# Substitutions in a nanobody against a Campylobacterales CSD domain-containing protein

An arginine on a loop of the target, a CSD domain-containing protein from Campylobacterales, is the most distinctive residue of this site. It offers a binder both a charged tip and a long hydrocarbon stem. An aspartate sits beside it, and the nearby strands display a patch of aromatic side chains.

Target sequence: MSELKQGIVKFFNDSKGFGFIIPSEGGEELFVYRRNINKNEIGLRTLSNNQEVEFEIEENDRGLVAVNVTPK

Starting nanobody: QVQLVESGGGLVQPGGSLRLSCAASGITFRHKPMGWYRQAPGKQRELVARSRNARSLTYADSVKGRFTISRDNDKSTVYLQMNSLKPEDTAVYYCNIEYYSYEGYGEAESWGQGTQVTVSS

Predicted complex (target, then binder):
């Protein structure tokens, strides 16, 4: 079970549905798919540049990804 | 930019050994799977071995027990130790890395230029 992490959105390309998160603990930037972003207050799965987020980390066949990403 | 450079190929007699190296630059190597593929003339490229980490290794049936993939995260290098080589192993060997990128739709891969392995009497 992954520990809950915090970070800042580096960017999110809304038209293509992906972005990167800078983890507060340091280390590699983490890729995020739109589908792994929880809906915000308006009901959208999206992120803004420099937005604070909480998330978990998963490892797949391409690297580390952020999942269960929640805007703060 | 991501670059992969293979080395260690050459001409060897049947039964011999070679060690291939693939050095990566422009990318953090840790947590990214890397693999070796080969292509003989007139054939499609095929997976030889893949390493996600020390516990997640995959080998083609034709090389099991003879080839060993390994990696050195500190040097950003993946290796292929090839023992008991056969003429059928003659091919160009390529290394590959899959990763997440700012470009395109975020999913990317890069290939090296290849290194020739020739097994002949």
């Amino acid at each position: 079970m992954s520990e809950l992490k915090q970070g800042i959105v580096k960017f999110f390309n809304d038209s293509k549905g992906f972005g990167f998160i800078i983890p507060s603990e340091g280390g590699e930037e983490l890729f995020v798919y739109r589908r792994n972003i929880n809906k915000n207050e308006i009901g959208l799965r999206t992120l803004s540049n420099n937005q604070e987020v909480e998330f978990e980390i998963e490892e797949n066949d391409r690297g580390l990804v952020a999942v269960n990403v929640t805007p703060k | 930019q991501v670059q992969l450079v293979e080395s260690g190929g050459g001409l060897v007699q049947p039964g011999g050994s070679l060690r291939l190296s693939c050095a990566a630059s422009g990318i953090t190597f840790r947590h990214k799977p890397m693999g070796w593929y080969r292509q003989a003339p007139g054939k499609q490229r095929e997976l030889v071995a893949r390493s996600r980490n020390a516990r997640s290794l995959t080998y083609a049936d034709s090389v099991k027990g003879r080839f060993t993939i390994s990696r050195d995260n500190d040097k950003s290098t993946v290796y292929l130790q090839m023992n008991s080589l056969k003429p059928e192993d003659t091919a160009v060997y390529y290394c590959n890395i899959e990763y997440y990128s700012y470009e395109g739709y975020g999913e990317a891969e890069s290939w090296g230029q290849g290194t020739q392995v020739t097994v002949s009497s």

Structures and outcomes alike come from computational assessment of the interface, not from experiment. Residues are numbered sequentially along each chain, without an antibody numbering scheme.

In the starting model, the nanobody's CDR3 covers the aromatic patch and meets target Arg62, while CDR1 and CDR2 approach the target's Glu28 and its stretch from Glu59 to Leu64. Every substitution is in the nanobody, and each mutant is compared with the working design, the best one up to that point.

1. E98L, in CDR3, gives a better predicted binder and is carried forward. Glu98 lies against target Arg62 and forms a salt bridge with it, whereas leucine keeps only the packing. Burying a carboxylate costs it favorable contact with water, so a nonpolar side chain along the arginine's stem may be the better bargain.

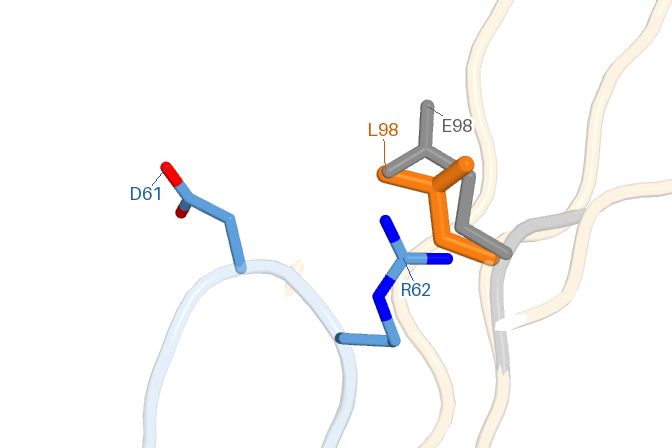
E98L is shown with target Asp61 and Arg62, with the old side chain in gray, the new one in orange and target residues in blue. Here and below, any dashes link polar atoms that lie close in one sampled model; the text counts only contacts that most of the models share.

2. N53S, in CDR2, leaves predicted binding about the same, and the working design keeps its asparagine. Asn53 hydrogen-bonds to target Glu59, while the shorter serine finds no lasting partner. The bond seems to add little, perhaps because water satisfies the glutamate equally well.

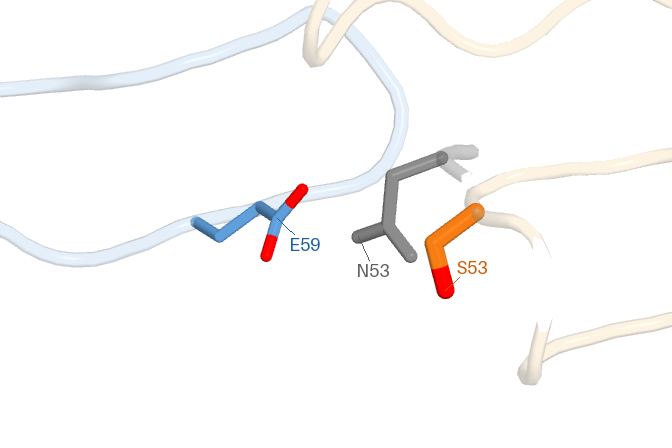
N53S is shown with target Glu59.

3. G106H, in CDR3, makes a far poorer predicted binder. Gly106 only grazes target Phe18 and Phe31, and with histidine the nanobody cannot be placed reliably. There may be no room for a side chain over these rings, or the loop may need a backbone shape that glycine adopts most easily.

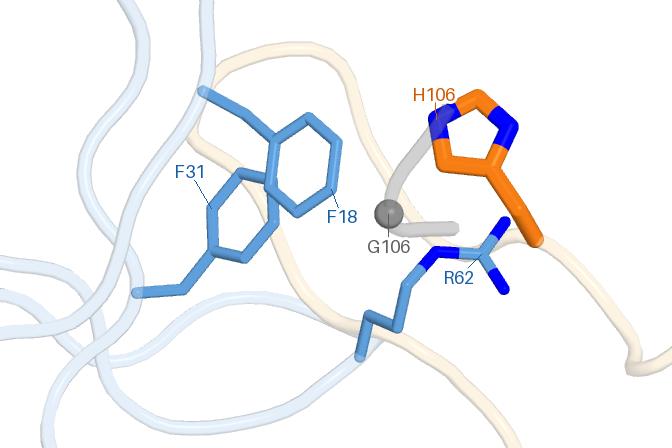
G106H is laid onto the earlier design's pose, beside target Phe18, Phe31 and Arg62.

4. With K32R in CDR1, the mutant is a comparable predicted binder and is not kept. In the working design Lys32 just reaches target Glu28, and arginine turns this into a salt bridge. Meanwhile the backbone hydrogen bond from nanobody Gly104 to target Lys16 disappears, so gain and loss may offset each other.

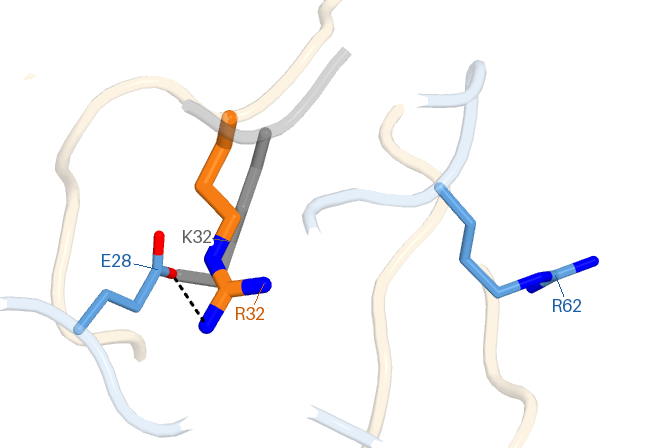
K32R appears with target Glu28 and Arg62.

5. Y105Q, in CDR3, has no appreciable effect on predicted binding. The tyrosine rests against target Lys16, while glutamine merely brushes that residue and target Phe18. Tyr105 stays, although its packing appears dispensable.

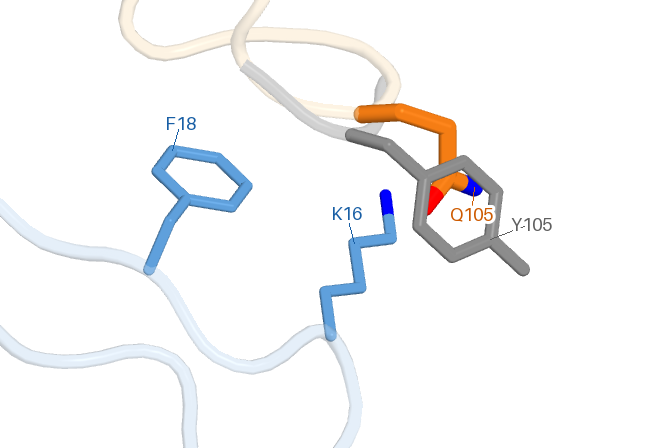
Target Lys16 and Phe18 are drawn around Y105Q.

6. The CDR3 mutant Y100L is a much poorer predicted binder. Tyr100 nestles among target Phe20, Phe31, Tyr33, Arg62, Gly63 and Val65, and hydrogen-bonds to the target's Tyr33 and Asn60. The mutant yields no trustworthy model of the complex. Leucine is hydrophobic but lacks both the flat ring and the hydroxyl, so nonpolar character alone is probably insufficient here.

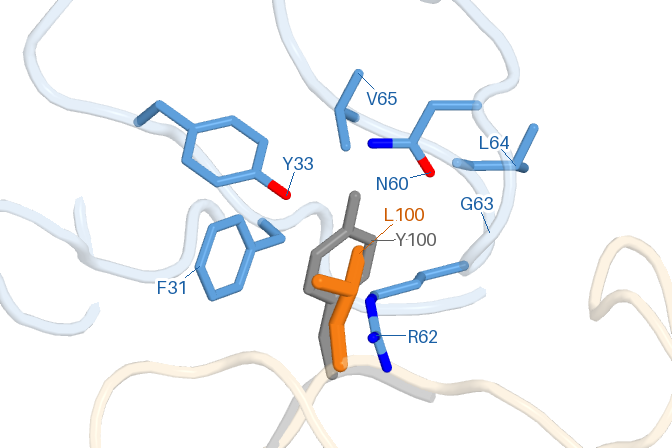
Y100L is shown among target residues including Phe31, Tyr33, Asn60 and Arg62.

7. G104D, in CDR3, produces a poorer predicted binder. Glycine and aspartate both make a backbone hydrogen bond to target Lys16, so the contacts do not explain the decline. An acid near a lysine looks attractive, but adding a side chain may strain the loop.

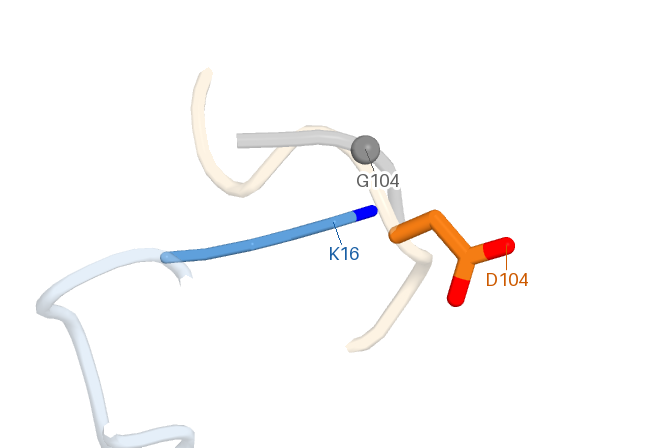
G104D is shown beside target Lys16.

8. G104I, at the same position, gives a far poorer predicted binder. Where glycine holds target Lys16 through its backbone, the isoleucine mutant has no dependable placement. Together with the aspartate result, this suggests that the loop needs glycine's small size or flexibility, and that a bulky residue branching close to the backbone is especially disruptive.

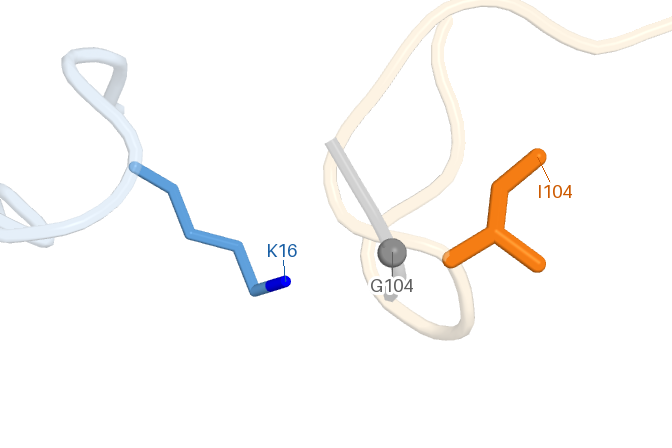
G104I is shown beside target Lys16.

9. After E109D in CDR3, predicted binding is essentially unchanged, and Glu109 remains. Either acid makes only glancing contact with target Arg62, so shortening the side chain presumably has little to disturb.

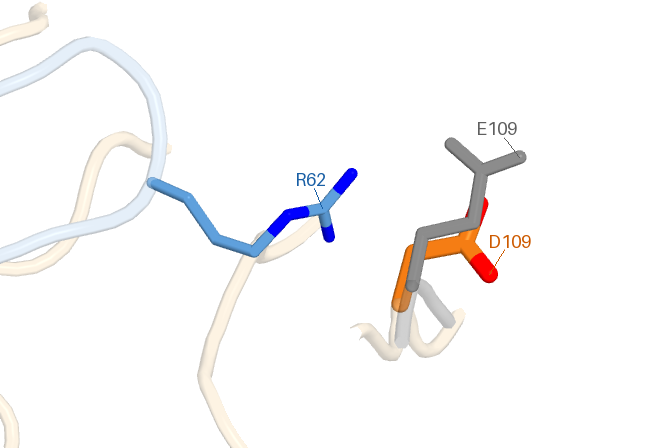
E109D appears with target Arg62.

10. Y105F is neither a better nor a poorer predicted binder. Phenylalanine leans on target Lys16 as tyrosine does, which implies that the hydroxyl contributes little.

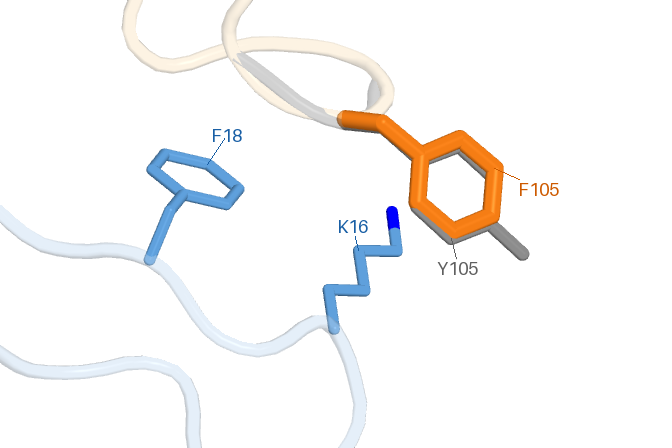
Y105F is drawn with target Lys16 and Phe18.

11. Y105K leaves predicted binding about level with that of the working design. The new lysine trades packing against target Lys16 for faint contact with target Phe18 and Phe31, and nanobody Gly104 loses its backbone hydrogen bond to Lys16. Since that loss is tolerated, the value of Gly104 probably lies more in loop geometry than in the bond.

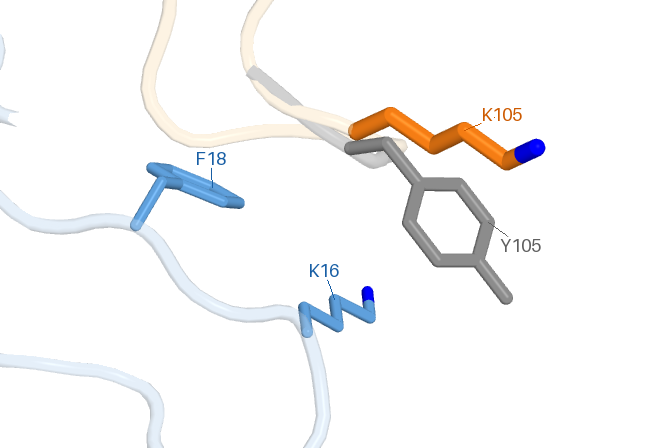
Target Lys16 and Phe18 are shown with Y105K.

12. Y105D yields a similar predicted binder, so the working design retains tyrosine. Aspartate gives up the contact with target Lys16, despite their opposite charges, and only skims target Phe18 and Phe31. A position that accepts aromatic, neutral polar, positive and negative side chains is likely to face mostly solvent.

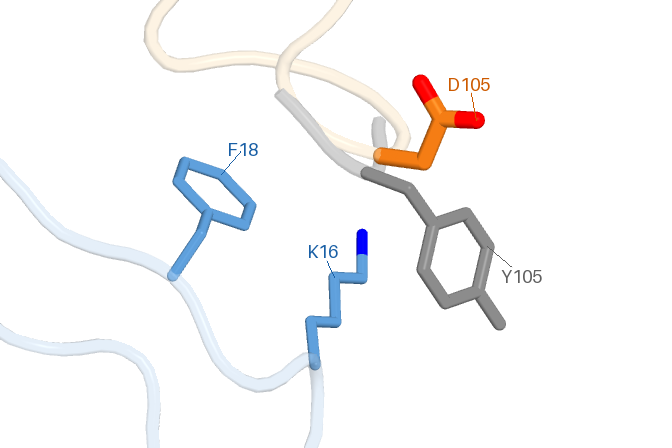
Y105D appears alongside target Lys16 and Phe18.

13. Y100K makes the nanobody a far poorer predicted binder. It removes the ring and hydroxyl that link the target's aromatic patch to its Asn60 and Arg62, and no credible arrangement of the complex emerges. A flexible, positive side chain probably fits badly between phenylalanines and an arginine. As with leucine, the loss of the ring cannot be separated from the loss of the hydrogen bonds.

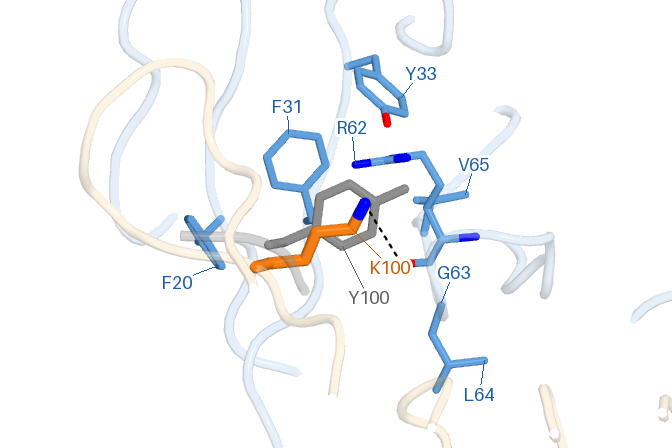
Y100K is shown among target residues including Phe20, Phe31, Tyr33 and Arg62.

14. With G106N, the mutant is a much poorer predicted binder. Glycine's light touch on target Phe18 and Phe31 gives way to a complex too uncertain to interpret. Asparagine is smaller than histidine yet also fares badly, which supports the idea that this spot needs glycine. A residue with little contact can still be hard to replace.

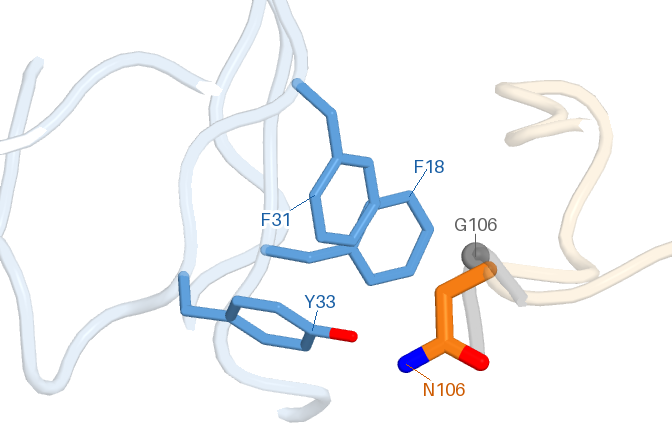
G106N is drawn with target Phe18, Phe31 and Tyr33.

15. Y99F, in CDR3, makes no real difference to predicted binding and is not adopted. Both rings sit at the fringe of target Arg62, and the hydroxyl has no evident role at the interface.

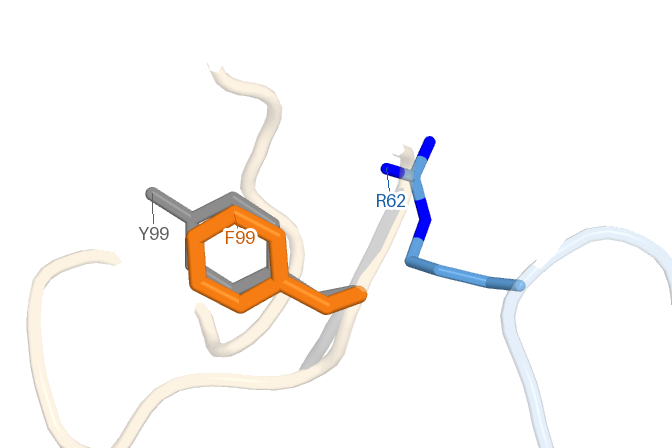
Y99F is shown next to target Arg62.

16. P33A, in CDR1, gives a far better predicted binder and joins E98L in the working design. Pro33 lies against target Asp61 and Arg62. Alanine still touches Asp61 and adds a hydrogen bond between their backbones. Nearby, nanobody His31 gains packing and a hydrogen bond with target Glu59, plus a backbone-to-backbone bond with target Gly63. Proline has no amide hydrogen to donate and restricts the chain, so replacing it plausibly supplies a donor and lets CDR1 settle along the target's loop.

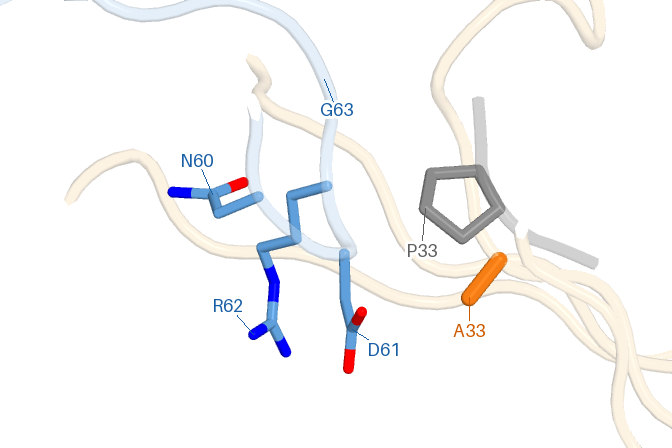
P33A is shown with target Asn60, Asp61, Arg62 and Gly63.

17. R30S, in CDR1, is about as good a predicted binder as the new working design, and Arg30 stays. Arginine and serine each make only marginal contact with target Glu28, suggesting that the positive charge does little from this position.

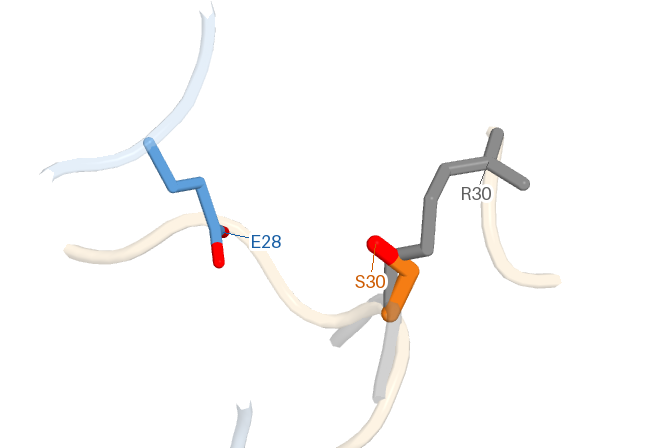
R30S appears beside target Glu28.

The best design overall is E98L+P33A. It is a far better predicted binder than the starting nanobody, and its interface is modelled with moderate confidence.

Final sequence: QVQLVESGGGLVQPGGSLRLSCAASGITFRHKAMGWYRQAPGKQRELVARSRNARSLTYADSVKGRFTISRDNDKSTVYLQMNSLKPEDTAVYYCNILYYSYEGYGEAESWGQGTQVTVSS

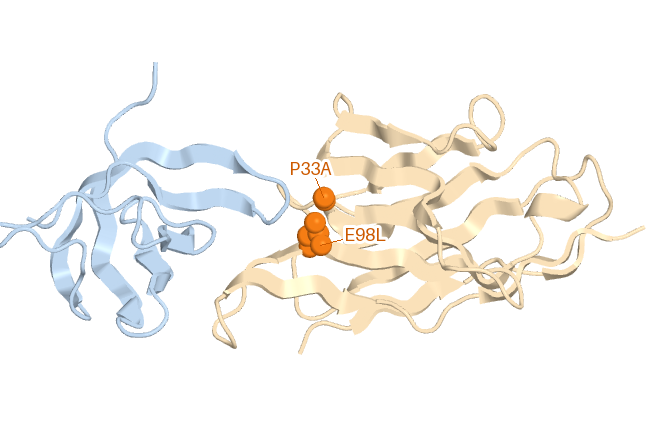
The whole final complex is shown with the target in pale blue, the nanobody in pale orange and the side chains of E98L+P33A as orange spheres.

The predictions favor a binder that covers the target's aromatic patch and pairs with the backbone around its Arg62. Nanobody Tyr100 spans both regions, and its combination of ring and hydroxyl appears central. Leucine is preferred to glutamate at position 98, against target Asp61 and Arg62. Alanine is preferred to proline at position 33, where it and His31 bond to the target's backbone.

Other modelled contacts are untested by substitution. Nanobody Tyr102 rests on target Phe11 and Phe20 and hydrogen-bonds to target Lys10 and Glu29. Nanobody Arg52 forms a salt bridge with target Asp61, and nanobody Glu107 hydrogen-bonds to target Tyr33.

The predictions argue against aliphatic or positive replacements for Tyr100, and against adding side chains at the nanobody's Gly104 and Gly106. They are indifferent to the substitutions tried at its positions 30, 32, 53, 99, 105 and 109. On this target, they favor close packing, backbone hydrogen bonds and intact CDR3 glycines over extra charge pairs.